Single and Combined Changes in a Nanobody Against a RelE/ParE Family Toxin

The target is a type II toxin-antitoxin system toxin of the RelE/ParE family, from Actinomycetes; the chain shown may be one domain of it. In such systems, a partner antitoxin normally holds the toxin in check.

Target sequence: MNLRLREHPRARDELRDAASWYEEEPRLGDEFLDAIDATLTHILEWPLSAPRIPGWDRSPLVRSMGVKLFPYRVMYFITDTEIVILAYSHQKRYPGYWQNRFGS

The starting design is a nanobody, a single antibody domain of 121 residues that usually binds through three loops, CDR1, CDR2 and CDR3, carried on a framework.

Starting design: DVQLQESGGGSVQAGGSLTLSCTASGLLLWLATMGWYRQAPGKERELIATIAAFDKTDYKDSVQGRFIITRDNTGDNTKSTVTLQMNRLKPEDTAVYYCNTEIRSTKEDTWGQGTRVTVSS

Computed backbone of the complex, before any changes:
């Protein structure tokens, strides 16, 4: 079964901000977007391969996958029909800052 | 799946203007490179304009200064609308115009169905 990818609006804002920041100086915006795209492609193909976040035992279970060469992780959860991106989290953000993004 | 839909083609007199639109659906399309190609009868399809991430644009010399590509990414994060404003049209611009995007990770192109533009003398 191929799950549909959906992105929380705040995650989209994080991605746009990060991509814009990397493009200005040092002009790594395209490299960053390539790394993000590769990460999302991997998540789409193997949604259960990323480790569950340690210490998070609530429903839904949240997984994270590191973005190669950049200090970001993609935080996501899985439903019966979707993979939902909760955040594109910089490593220095407070753990769990995305906790209020599960609601409809 | 990425899906593309062109619109806005038609017939116009030389010197006139047309606006083509391409609506693309798919994740991260607002950050992808999108392009317009055209194919005149008996000729190969040619790239005429692109818009990349951060609104970086590029144009074929034959349309530079007459055509303007823009992208609206302010809406739904699963959709992107790219517009080609075509000004001072010439009979030589008569062609079928195609919208295209390239999937970053696979380098696979996705094409629309095309929209016909006819420019009369």
């Amino acid at each position: 079964m191929n799950l549909r990818l959906r992105e929380h609006p705040r995650a989209r804002d994080e991605l746009r901000d990060a991509a814009s920041w990397y493009e200005e100086e040092p002009r790594l915006g395209d490299e960053f977007l390539d790394a993000i795209d590769a990460t999302l492609t991997h998540i789409l193909e193997w949604p259960l391969s990323a480790p569950r976040i340690p210490g998070w035992d609530r429903s839904p279970l949240v997984r994270s996958m590191g973005v190669k060469l950049f200090p970001y992780r993609v935080m996501y959860f899985i439903t019966d029909t979707e993979i939902v991106i909760l955040a594109y989290s910089h490593q220095k953000r407070y753990p769990g800052y995305w906790q209020n993004r599960f609601g409809s | 799946d990425v899906q593309l839909q062109e619109s806005g083609g038609g017939s116009v007199q030389a010197g006139g203007s047309l606006t083509l639109s391409c609506t693309a659906s798919g994740l991260l399309l607002w950050l992808a490179t999108m392009g317009w190609y055209r194919q005149a009868p008996g000729k190969e399809r040619e790239l005429i304009a692109t818009i990349a991430a951060f609104d970086k644009t590029d144009y074929k010399d034959s349309v530079q200064g007459r055509f303007i590509i823009t992208r609206d990414n302010t809406g739904d994060n699963t959709k992107s609308t790219v517009t080609l404003q075509m000004n001072r049209l010439k009979p030589e611009d008569t062609a079928v115009y195609y919208c295209n995007t390239e999937i970053r990770s696979t380098k696979e192109d996705t094409w629309g169905q095309g929209t016909r533009v006819t420019v009369s003398s």

Residues are numbered sequentially along each chain. A change is written as old residue, position, new residue. The structures and the outcomes are all computational predictions, based on scoring the modelled interface, and not experimental measurements. The starting design is modelled without a trustworthy placement on the toxin, so no contact can be assigned to its side chains with confidence. Each candidate is compared with the baseline, the best design up to that point.

1. The first candidate carries p.Arg104Ile, in CDR3 of the binder. Arginine is long and positively charged; isoleucine is compact, branched and greasy. The contacts of Arg104 are unknown, because the baseline has no reliable placement. The change is expected to reduce affinity, and the baseline stays. The candidate has no reliable placement either, so the contacts cannot explain the result, though the loss of a positive charge may matter.

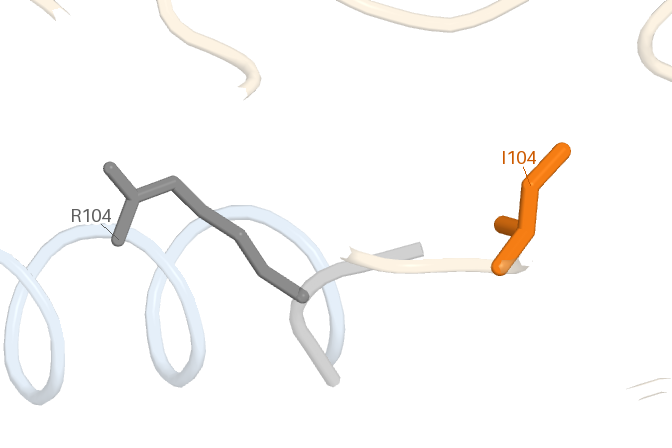
Close-up of p.Arg104Ile, old side chain gray and new one orange; no target residue, which would be blue, is close enough to be drawn. Throughout, dashed lines are the polar contacts of just the one model drawn; the text follows the consensus of the predictions, so the two can differ.

2. Two changes come together: p.Leu27Met in CDR1, which swaps one greasy side chain for a more flexible one, and p.Arg104Tyr in CDR3, which trades charge for an aromatic ring. Neither old residue has a dependable contact. Computed binding goes down, and the baseline is kept. The new residues cannot be placed with confidence, and the pair does not show which change is responsible.

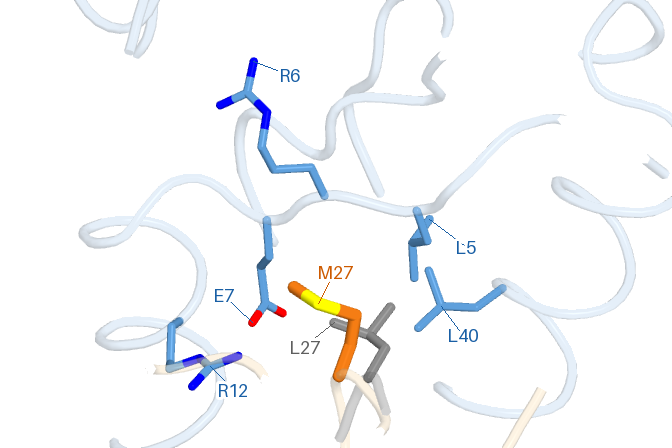
Close-up of p.Leu27Met, with target residues Leu5, Arg6, Glu7, Arg12 and Leu40.

3. This candidate combines p.Trp30Tyr in CDR1 with p.Ala53Pro and p.Phe54Leu in CDR2. One aromatic residue replaces another, a rigid proline replaces a small alanine, and a ring gives way to a smaller aliphatic chain. The old contacts remain unknown. The candidate is predicted to bind about as well as the baseline, which is retained. With no reliable placement, it is impossible to tell whether the changes are each neutral or offset one another.

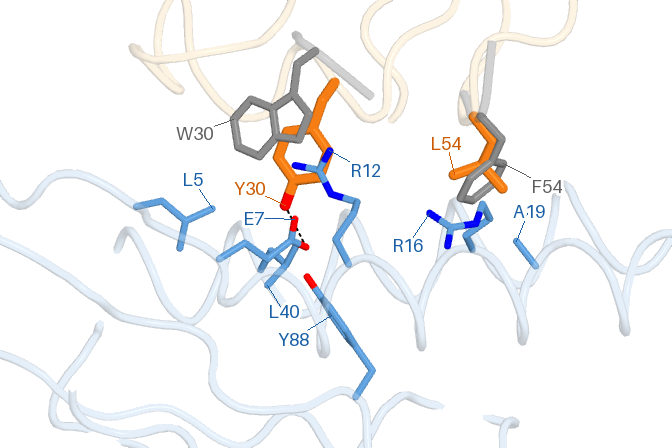
Close-up of p.Trp30Tyr and p.Phe54Leu, with target residues Leu5, Glu7, Arg12, Arg16, Ala19, Leu40 and Tyr88.

4. Here p.Phe54Leu in CDR2 is paired with p.Arg104Thr in CDR3, so one position loses its ring and the other loses both length and charge. Neither old side chain has an assignable contact. The candidate is predicted to bind worse, and the baseline carries on. The new contacts are equally uncertain, and the effect cannot be divided between the two positions.

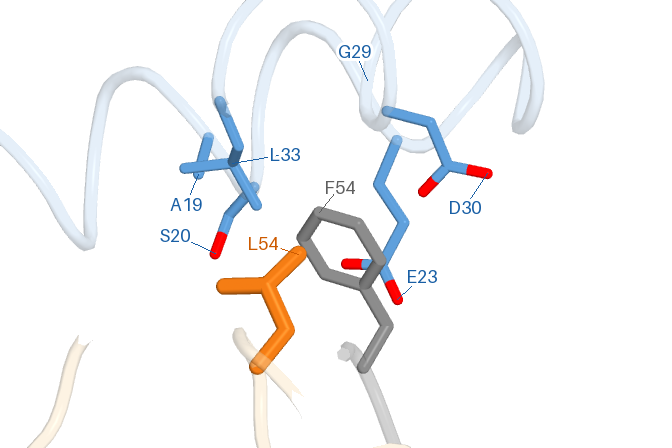
Close-up of p.Phe54Leu, with target residues Ala19, Ser20, Glu23, Gly29, Asp30 and Leu33.

5. The single change p.Arg104Lys keeps a positive charge in CDR3 but swaps arginine's broad, flat end group for lysine's smaller one. What Arg104 touches is still unresolved. The change is predicted to diminish binding, and the baseline is unchanged. No contact can be read for Lys104; the result hints that positive charge alone is not enough here, since arginine can make more hydrogen bonds.

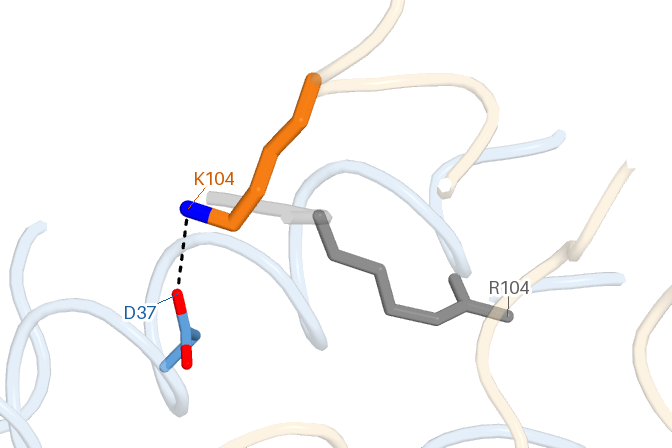
Close-up of p.Arg104Lys, with target residue Asp37.

6. p.Leu31Met in CDR1 joins p.Arg104Leu in CDR3. The first exchanges greasy side chains of similar size; the second replaces a charged residue with a greasy one. Both start from unassigned contacts. Computed binding falls, so the baseline remains. Neither new residue has a reliable contact, and the two effects cannot be separated.

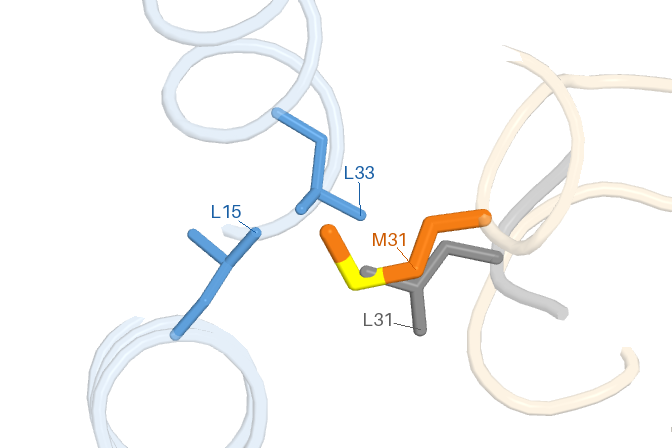
Close-up of p.Leu31Met, with target residues Leu15 and Leu33.

7. p.Phe54Trp, a single change in CDR2, replaces one aromatic side chain with a larger one. The old phenylalanine has no confident contact. The change is predicted to boost binding, and this candidate becomes the baseline. Trp54 is now modelled against target residues Ala19, Ser20, Glu23, Gly29, Asp30 and Leu33. The likely reason is size: the double ring can cover more of the surface.

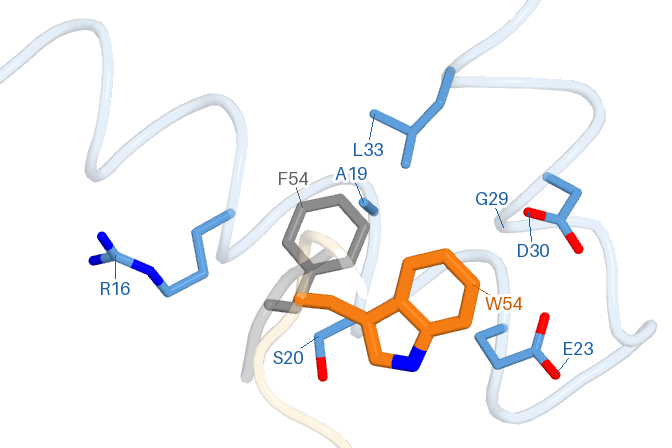
Close-up of p.Phe54Trp, with target residues Arg16, Ala19, Ser20, Glu23, Gly29, Asp30 and Leu33.

8. The next candidate joins p.Trp30Phe in CDR1 with p.Ile103Arg in CDR3. In the baseline, Trp30 lies against target Leu5, Glu7 and Arg12 and hydrogen-bonds to Glu7, while Ile103 has no stable contact. Computed binding goes up, and both changes are carried forward. Phe30 gives up the hydrogen bond and Arg12 but keeps Leu5 and Glu7 and gains Leu15; Arg103 still touches nothing consistently, and binder Leu31 loses Leu15. Perhaps added positive charge helps near an acidic surface, but the pair does not isolate it.

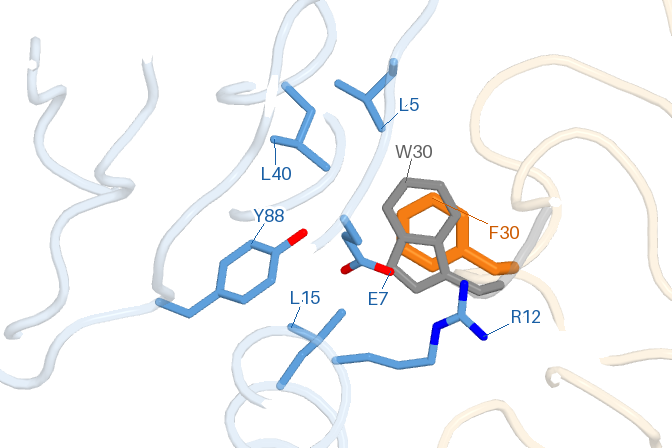
Close-up of p.Trp30Phe, with target residues Leu5, Glu7, Arg12, Leu15, Leu40 and Tyr88.

9. Three changes follow: p.Leu27Pro in CDR1, and p.Arg104Ile and p.Lys107Trp in CDR3. Leu27 packs against target Leu44. Arg104 forms salt bridges with Asp30 and Asp34, hydrogen-bonds to the backbone of Asp30, and lies against Leu33 and Asp37. Lys107 pairs with Asp34. The candidate is predicted to bind far worse, and the baseline stands. Its placement is no longer reliable. Removing two positive charges that face aspartates is a plausible cause, though p.Leu27Pro may contribute.

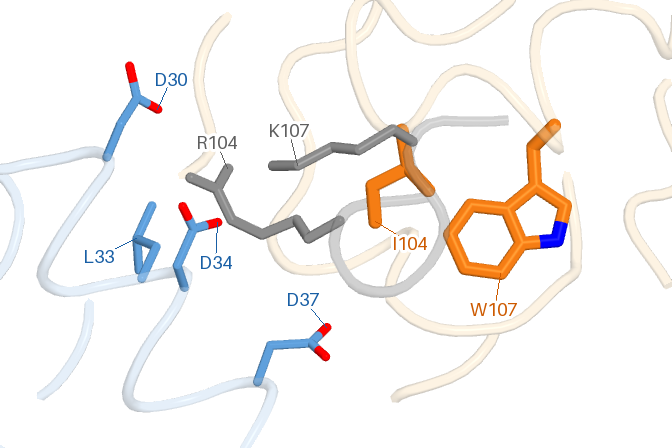
Close-up of p.Arg104Ile and p.Lys107Trp, with target residues Asp30, Leu33, Asp34 and Asp37.

10. p.Phe30Ile and p.Leu31Ile in CDR1 are combined with p.Arg104Trp in CDR3. Phe30 sits on target Leu5, Glu7 and Leu15; Leu31 sits on Ile36 and Asp37; Arg104 holds Asp30 and Asp34 by charge. Together the changes are expected to reduce affinity greatly, and the baseline is kept. No trustworthy contacts remain. Tryptophan is large but cannot replace arginine's charge, which may be part of the loss.

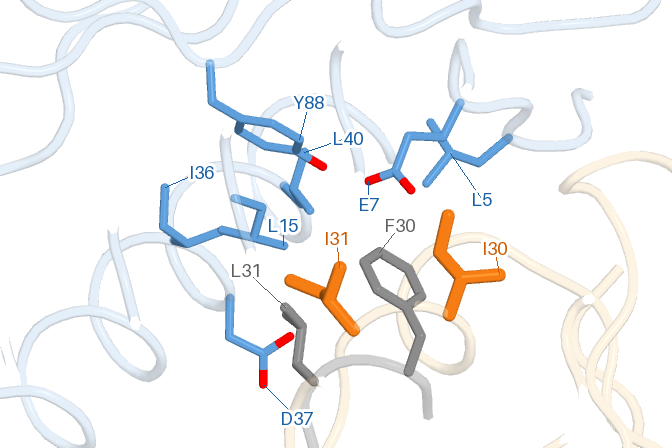
Close-up of p.Phe30Ile and p.Leu31Ile, with target residues Leu5, Glu7, Leu15, Ile36, Asp37, Leu40 and Tyr88.

11. This candidate has p.Leu27Asn in CDR1 with p.Arg104Gly and p.Ser105Ala in CDR3. Leu27 rests on target Leu44, Arg104 makes its salt bridges to Asp30 and Asp34, and Ser105 only grazes Asp37. Computed binding drops, leaving the baseline in place. None of the three new residues keeps a stable contact. Glycine has no side chain with which to answer the aspartates, a likely contributor, but the changes are not separated.

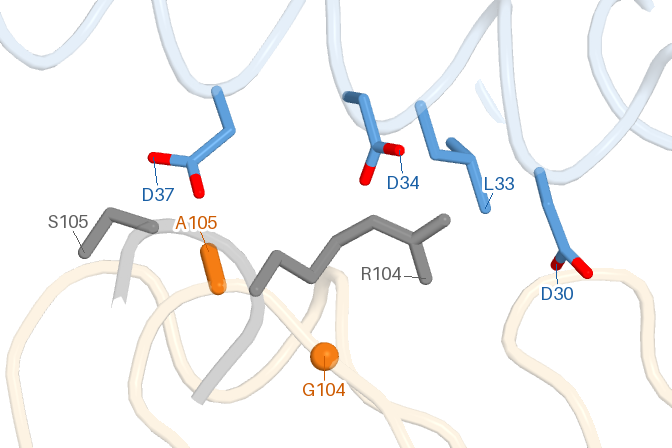
Close-up of p.Arg104Gly and p.Ser105Ala, with target residues Asp30, Leu33, Asp34 and Asp37.

12. p.Arg104Ala is tested alone. It trims the CDR3 arginine, with its salt bridges to target Asp30 and Asp34 and its packing on Leu33 and Asp37, to a single methyl group. The change is predicted to diminish binding, and the baseline persists. Ala104 has no lasting contact. Elsewhere, binder Asn77 reaches Leu5 and binder Arg103 forms a salt bridge with Asp37, but these gains apparently do not make up for the lost charge.

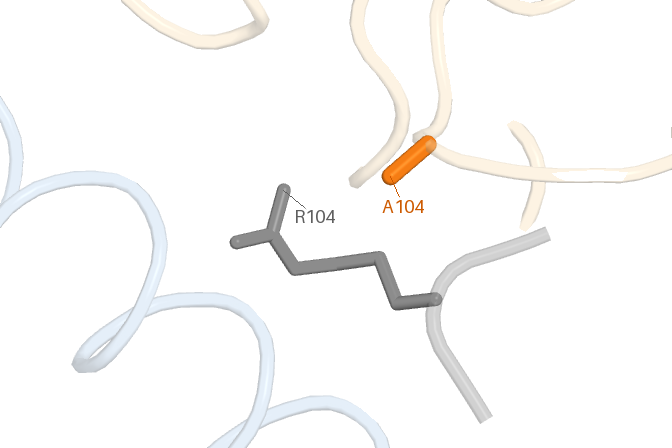
Close-up of p.Arg104Ala; no target residue is close enough to be drawn.

13. p.Glu102Lys reverses a charge in CDR3, from negative to positive. Glu102 makes no stable contact with the target. The candidate is predicted to bind better and becomes the baseline. Lys102 makes no stable contact either, so the contacts do not account for the gain. A reasonable inference is longer-range attraction: the target surface facing CDR3 carries Asp30, Asp34 and Asp37, which would repel a glutamate and favor a lysine.

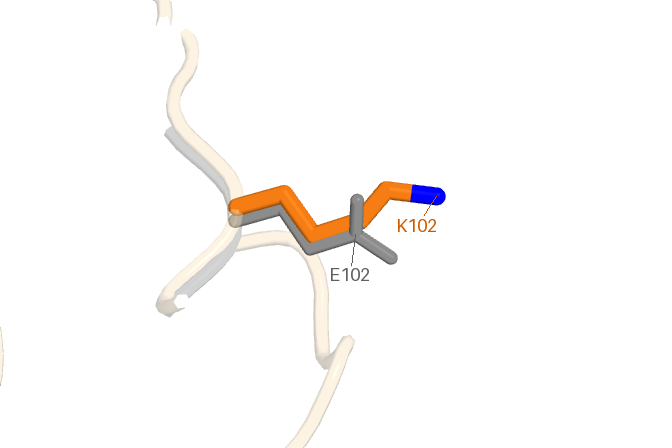
Close-up of p.Glu102Lys; no target residue is close enough to be drawn.

14. p.Phe30Val and p.Leu31Asp in CDR1 are joined by p.Asp55Trp in CDR2. Phe30 packs on target Leu5, Glu7, Arg12 and Leu15, and its backbone hydrogen-bonds to Arg12. Leu31 covers Leu15, Ile36 and Asp37, and Asp55 forms a salt bridge with Arg16. Computed binding goes down, and the baseline holds. The binder shifts: Val30 meets only Ile36, Trp55 packs on Ala19, Glu23, Gly29 and Leu33, and binder Leu27 and Leu28 both leave Leu44. Asp31 now lies near Asp37, where like charges should repel, though the loss cannot be pinned on it alone.

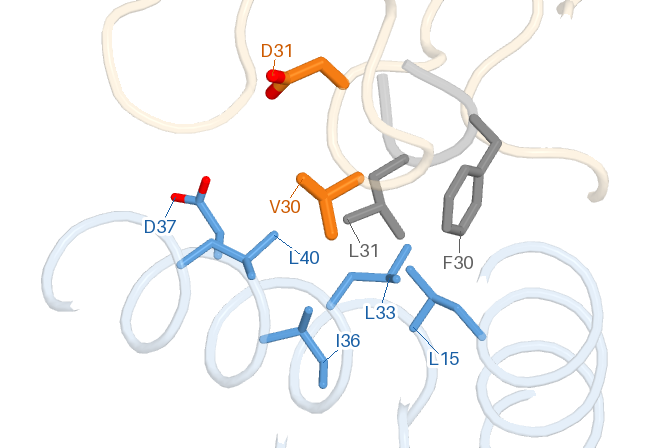
Close-up of p.Phe30Val and p.Leu31Asp, with target residues Leu15, Leu33, Ile36, Asp37 and Leu40.

15. p.Asp55Gly, a single change in CDR2, removes the side chain that forms a salt bridge with target Arg16. The candidate is predicted to bind about as well as the baseline, which is retained. Gly55 has no stable contact, and neighboring Trp54 loses Gly29. The salt bridge seems to contribute little overall, perhaps because an exposed charge pair gains little over contact with water.

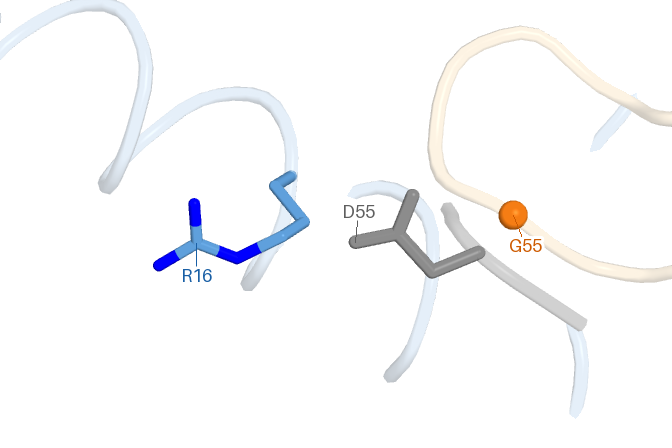
Close-up of p.Asp55Gly, with target residue Arg16.

16. Three changes are made: p.Leu29Ile in CDR1, and p.Ala53Pro and p.Asp55Gly in CDR2. Leu29 has no stable contact, Ala53 brushes target Arg12, Arg16 and Leu33, and Asp55 has its salt bridge with Arg16. Computed binding rises, and all three changes enter the baseline. Pro53 packs on Leu33; Trp54 gains Leu15 and Arg16 but leaves Ser20 and Glu23; Phe30 loses Leu5; and the backbone of Gly75 hydrogen-bonds to Arg12. Proline's greasy surface may suit Leu33, but its share of the gain is not isolated.

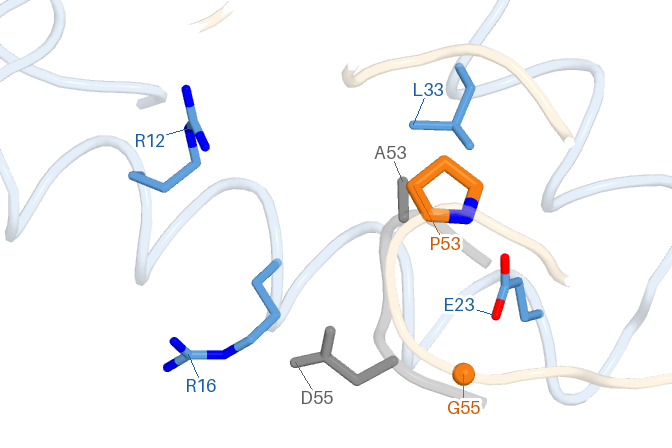
Close-up of p.Ala53Pro and p.Asp55Gly, with target residues Arg12, Arg16, Glu23 and Leu33.

17. p.Leu28Tyr alters CDR1 alone. Leu28 nestles against target Leu40 and Leu44, and tyrosine brings a larger ring with a polar hydroxyl. The candidate is predicted to bind far worse, so the baseline remains. Its placement is not reliable enough to assign Tyr28 a contact. The likeliest reason is that a bulkier, more polar side chain fits poorly beside two leucines.

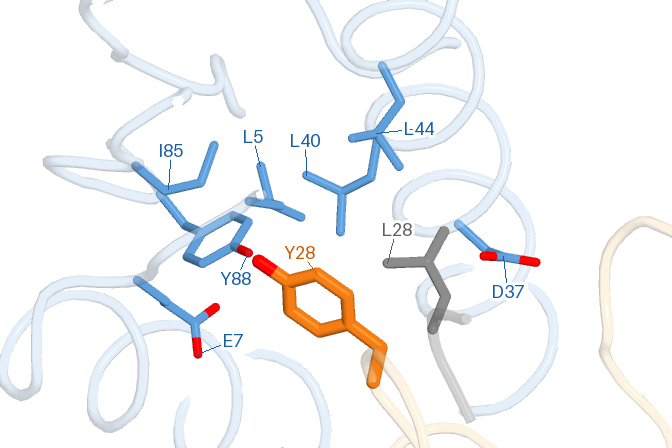
Close-up of p.Leu28Tyr, with target residues Leu5, Asp37, Leu40, Leu44, Ile85 and Tyr88.

18. p.Leu31Ile, alone in CDR1, keeps the size and greasiness of the side chain but moves its branch. Leu31 packs on target Ile36 and Asp37. The change is expected to reduce affinity greatly, and the baseline is kept. Ile31 touches Leu33 and Asp37 instead. Phe30 loses Arg12, and Trp54 trades Leu15 and Arg16 for Glu23 and Leu33, while the backbone of Ser105 gains a hydrogen bond to Asp37. The altered side-chain shape may matter, but these contacts do not explain so large a drop.

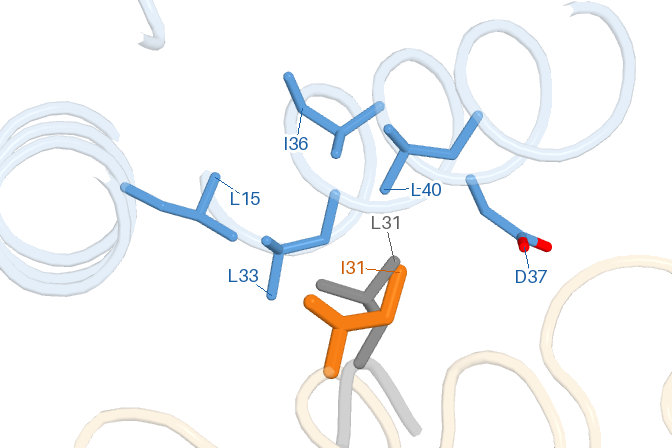
Close-up of p.Leu31Ile, with target residues Leu15, Leu33, Ile36, Asp37 and Leu40.

19. p.Arg104Tyr returns to CDR3 as a single change. Arg104 still forms salt bridges with target Asp30 and Asp34, hydrogen-bonds to the backbone of Asp30, and packs on Leu33 and Asp37. Computed binding goes down sharply, and the baseline is unchanged. Tyr104 touches Asp30, Leu33, Asp34 and Asp37, and its backbone hydrogen-bonds to Asp37; Arg103 and Ser105 also engage Asp37. Since contact is largely kept, the missing positive charge is the likely cause.

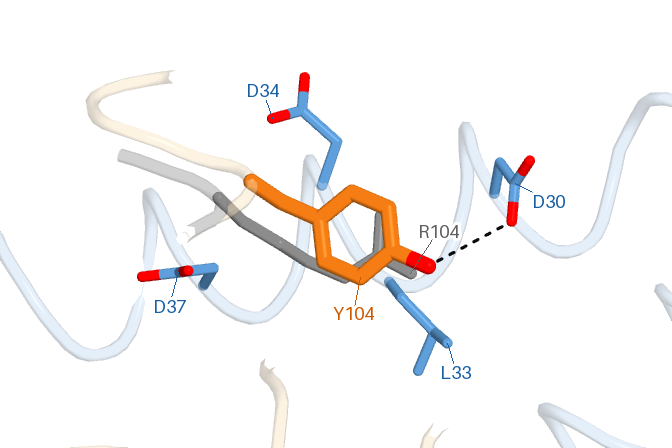
Close-up of p.Arg104Tyr, with target residues Asp30, Leu33, Asp34 and Asp37.

The best design overall is therefore the candidate from paragraph 16. It combines p.Leu29Ile, p.Trp30Phe, p.Ala53Pro, p.Phe54Trp, p.Asp55Gly, p.Glu102Lys and p.Ile103Arg, and it is predicted to bind far better than the starting design, with a confidently modelled interface.

Final design: DVQLQESGGGSVQAGGSLTLSCTASGLLIFLATMGWYRQAPGKERELIATIAPWGKTDYKDSVQGRFIITRDNTGDNTKSTVTLQMNRLKPEDTAVYYCNTKRRSTKEDTWGQGTRVTVSS

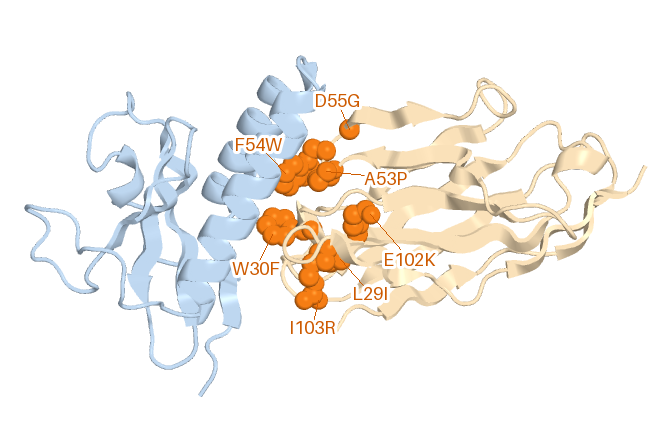
The whole final complex, target pale blue and binder pale orange, with the side chains that differ from the start shown as orange spheres.

What this target wants, as far as the predictions go, is a greasy CDR1 and CDR2 beside a positively charged CDR3. In CDR3, the predictions favor arginine at position 104, facing target Asp30 and Asp34. Every replacement tried there came with a predicted loss, including lysine, alanine and tyrosine on their own, so charge and arginine's particular shape both seem to count. Lysine at 102 is favored over glutamate even without direct contact. Lys107 pairs with Asp34, and Arg103 may help, but neither was tested alone.

In CDR1, the predictions favor leucine at 28, against target Leu40 and Leu44, and leucine at 31, against Ile36 and Asp37; even isoleucine at 31 is predicted to be costly. Leu27, on Leu44, is probably best left greasy, though it changed only in company. Position 30 appears to suit an aromatic residue, with the same caution. In CDR2, tryptophan at 54 is the clearest predicted gain, covering Arg12, Leu15, Arg16 and Ala19. Proline at 53 is compatible with Leu33 but unproven alone, and position 55 tolerates glycine. The framework, never varied here, adds hydrogen bonds from the backbones of Asn73 and Gly75 to Arg12, and from the Asn77 side chain to the backbone of Leu5.

The predictions advise against losing Arg104, against polar or reshaped side chains where the CDR1 leucines pack, and, more tentatively, against negative charge facing the aspartates.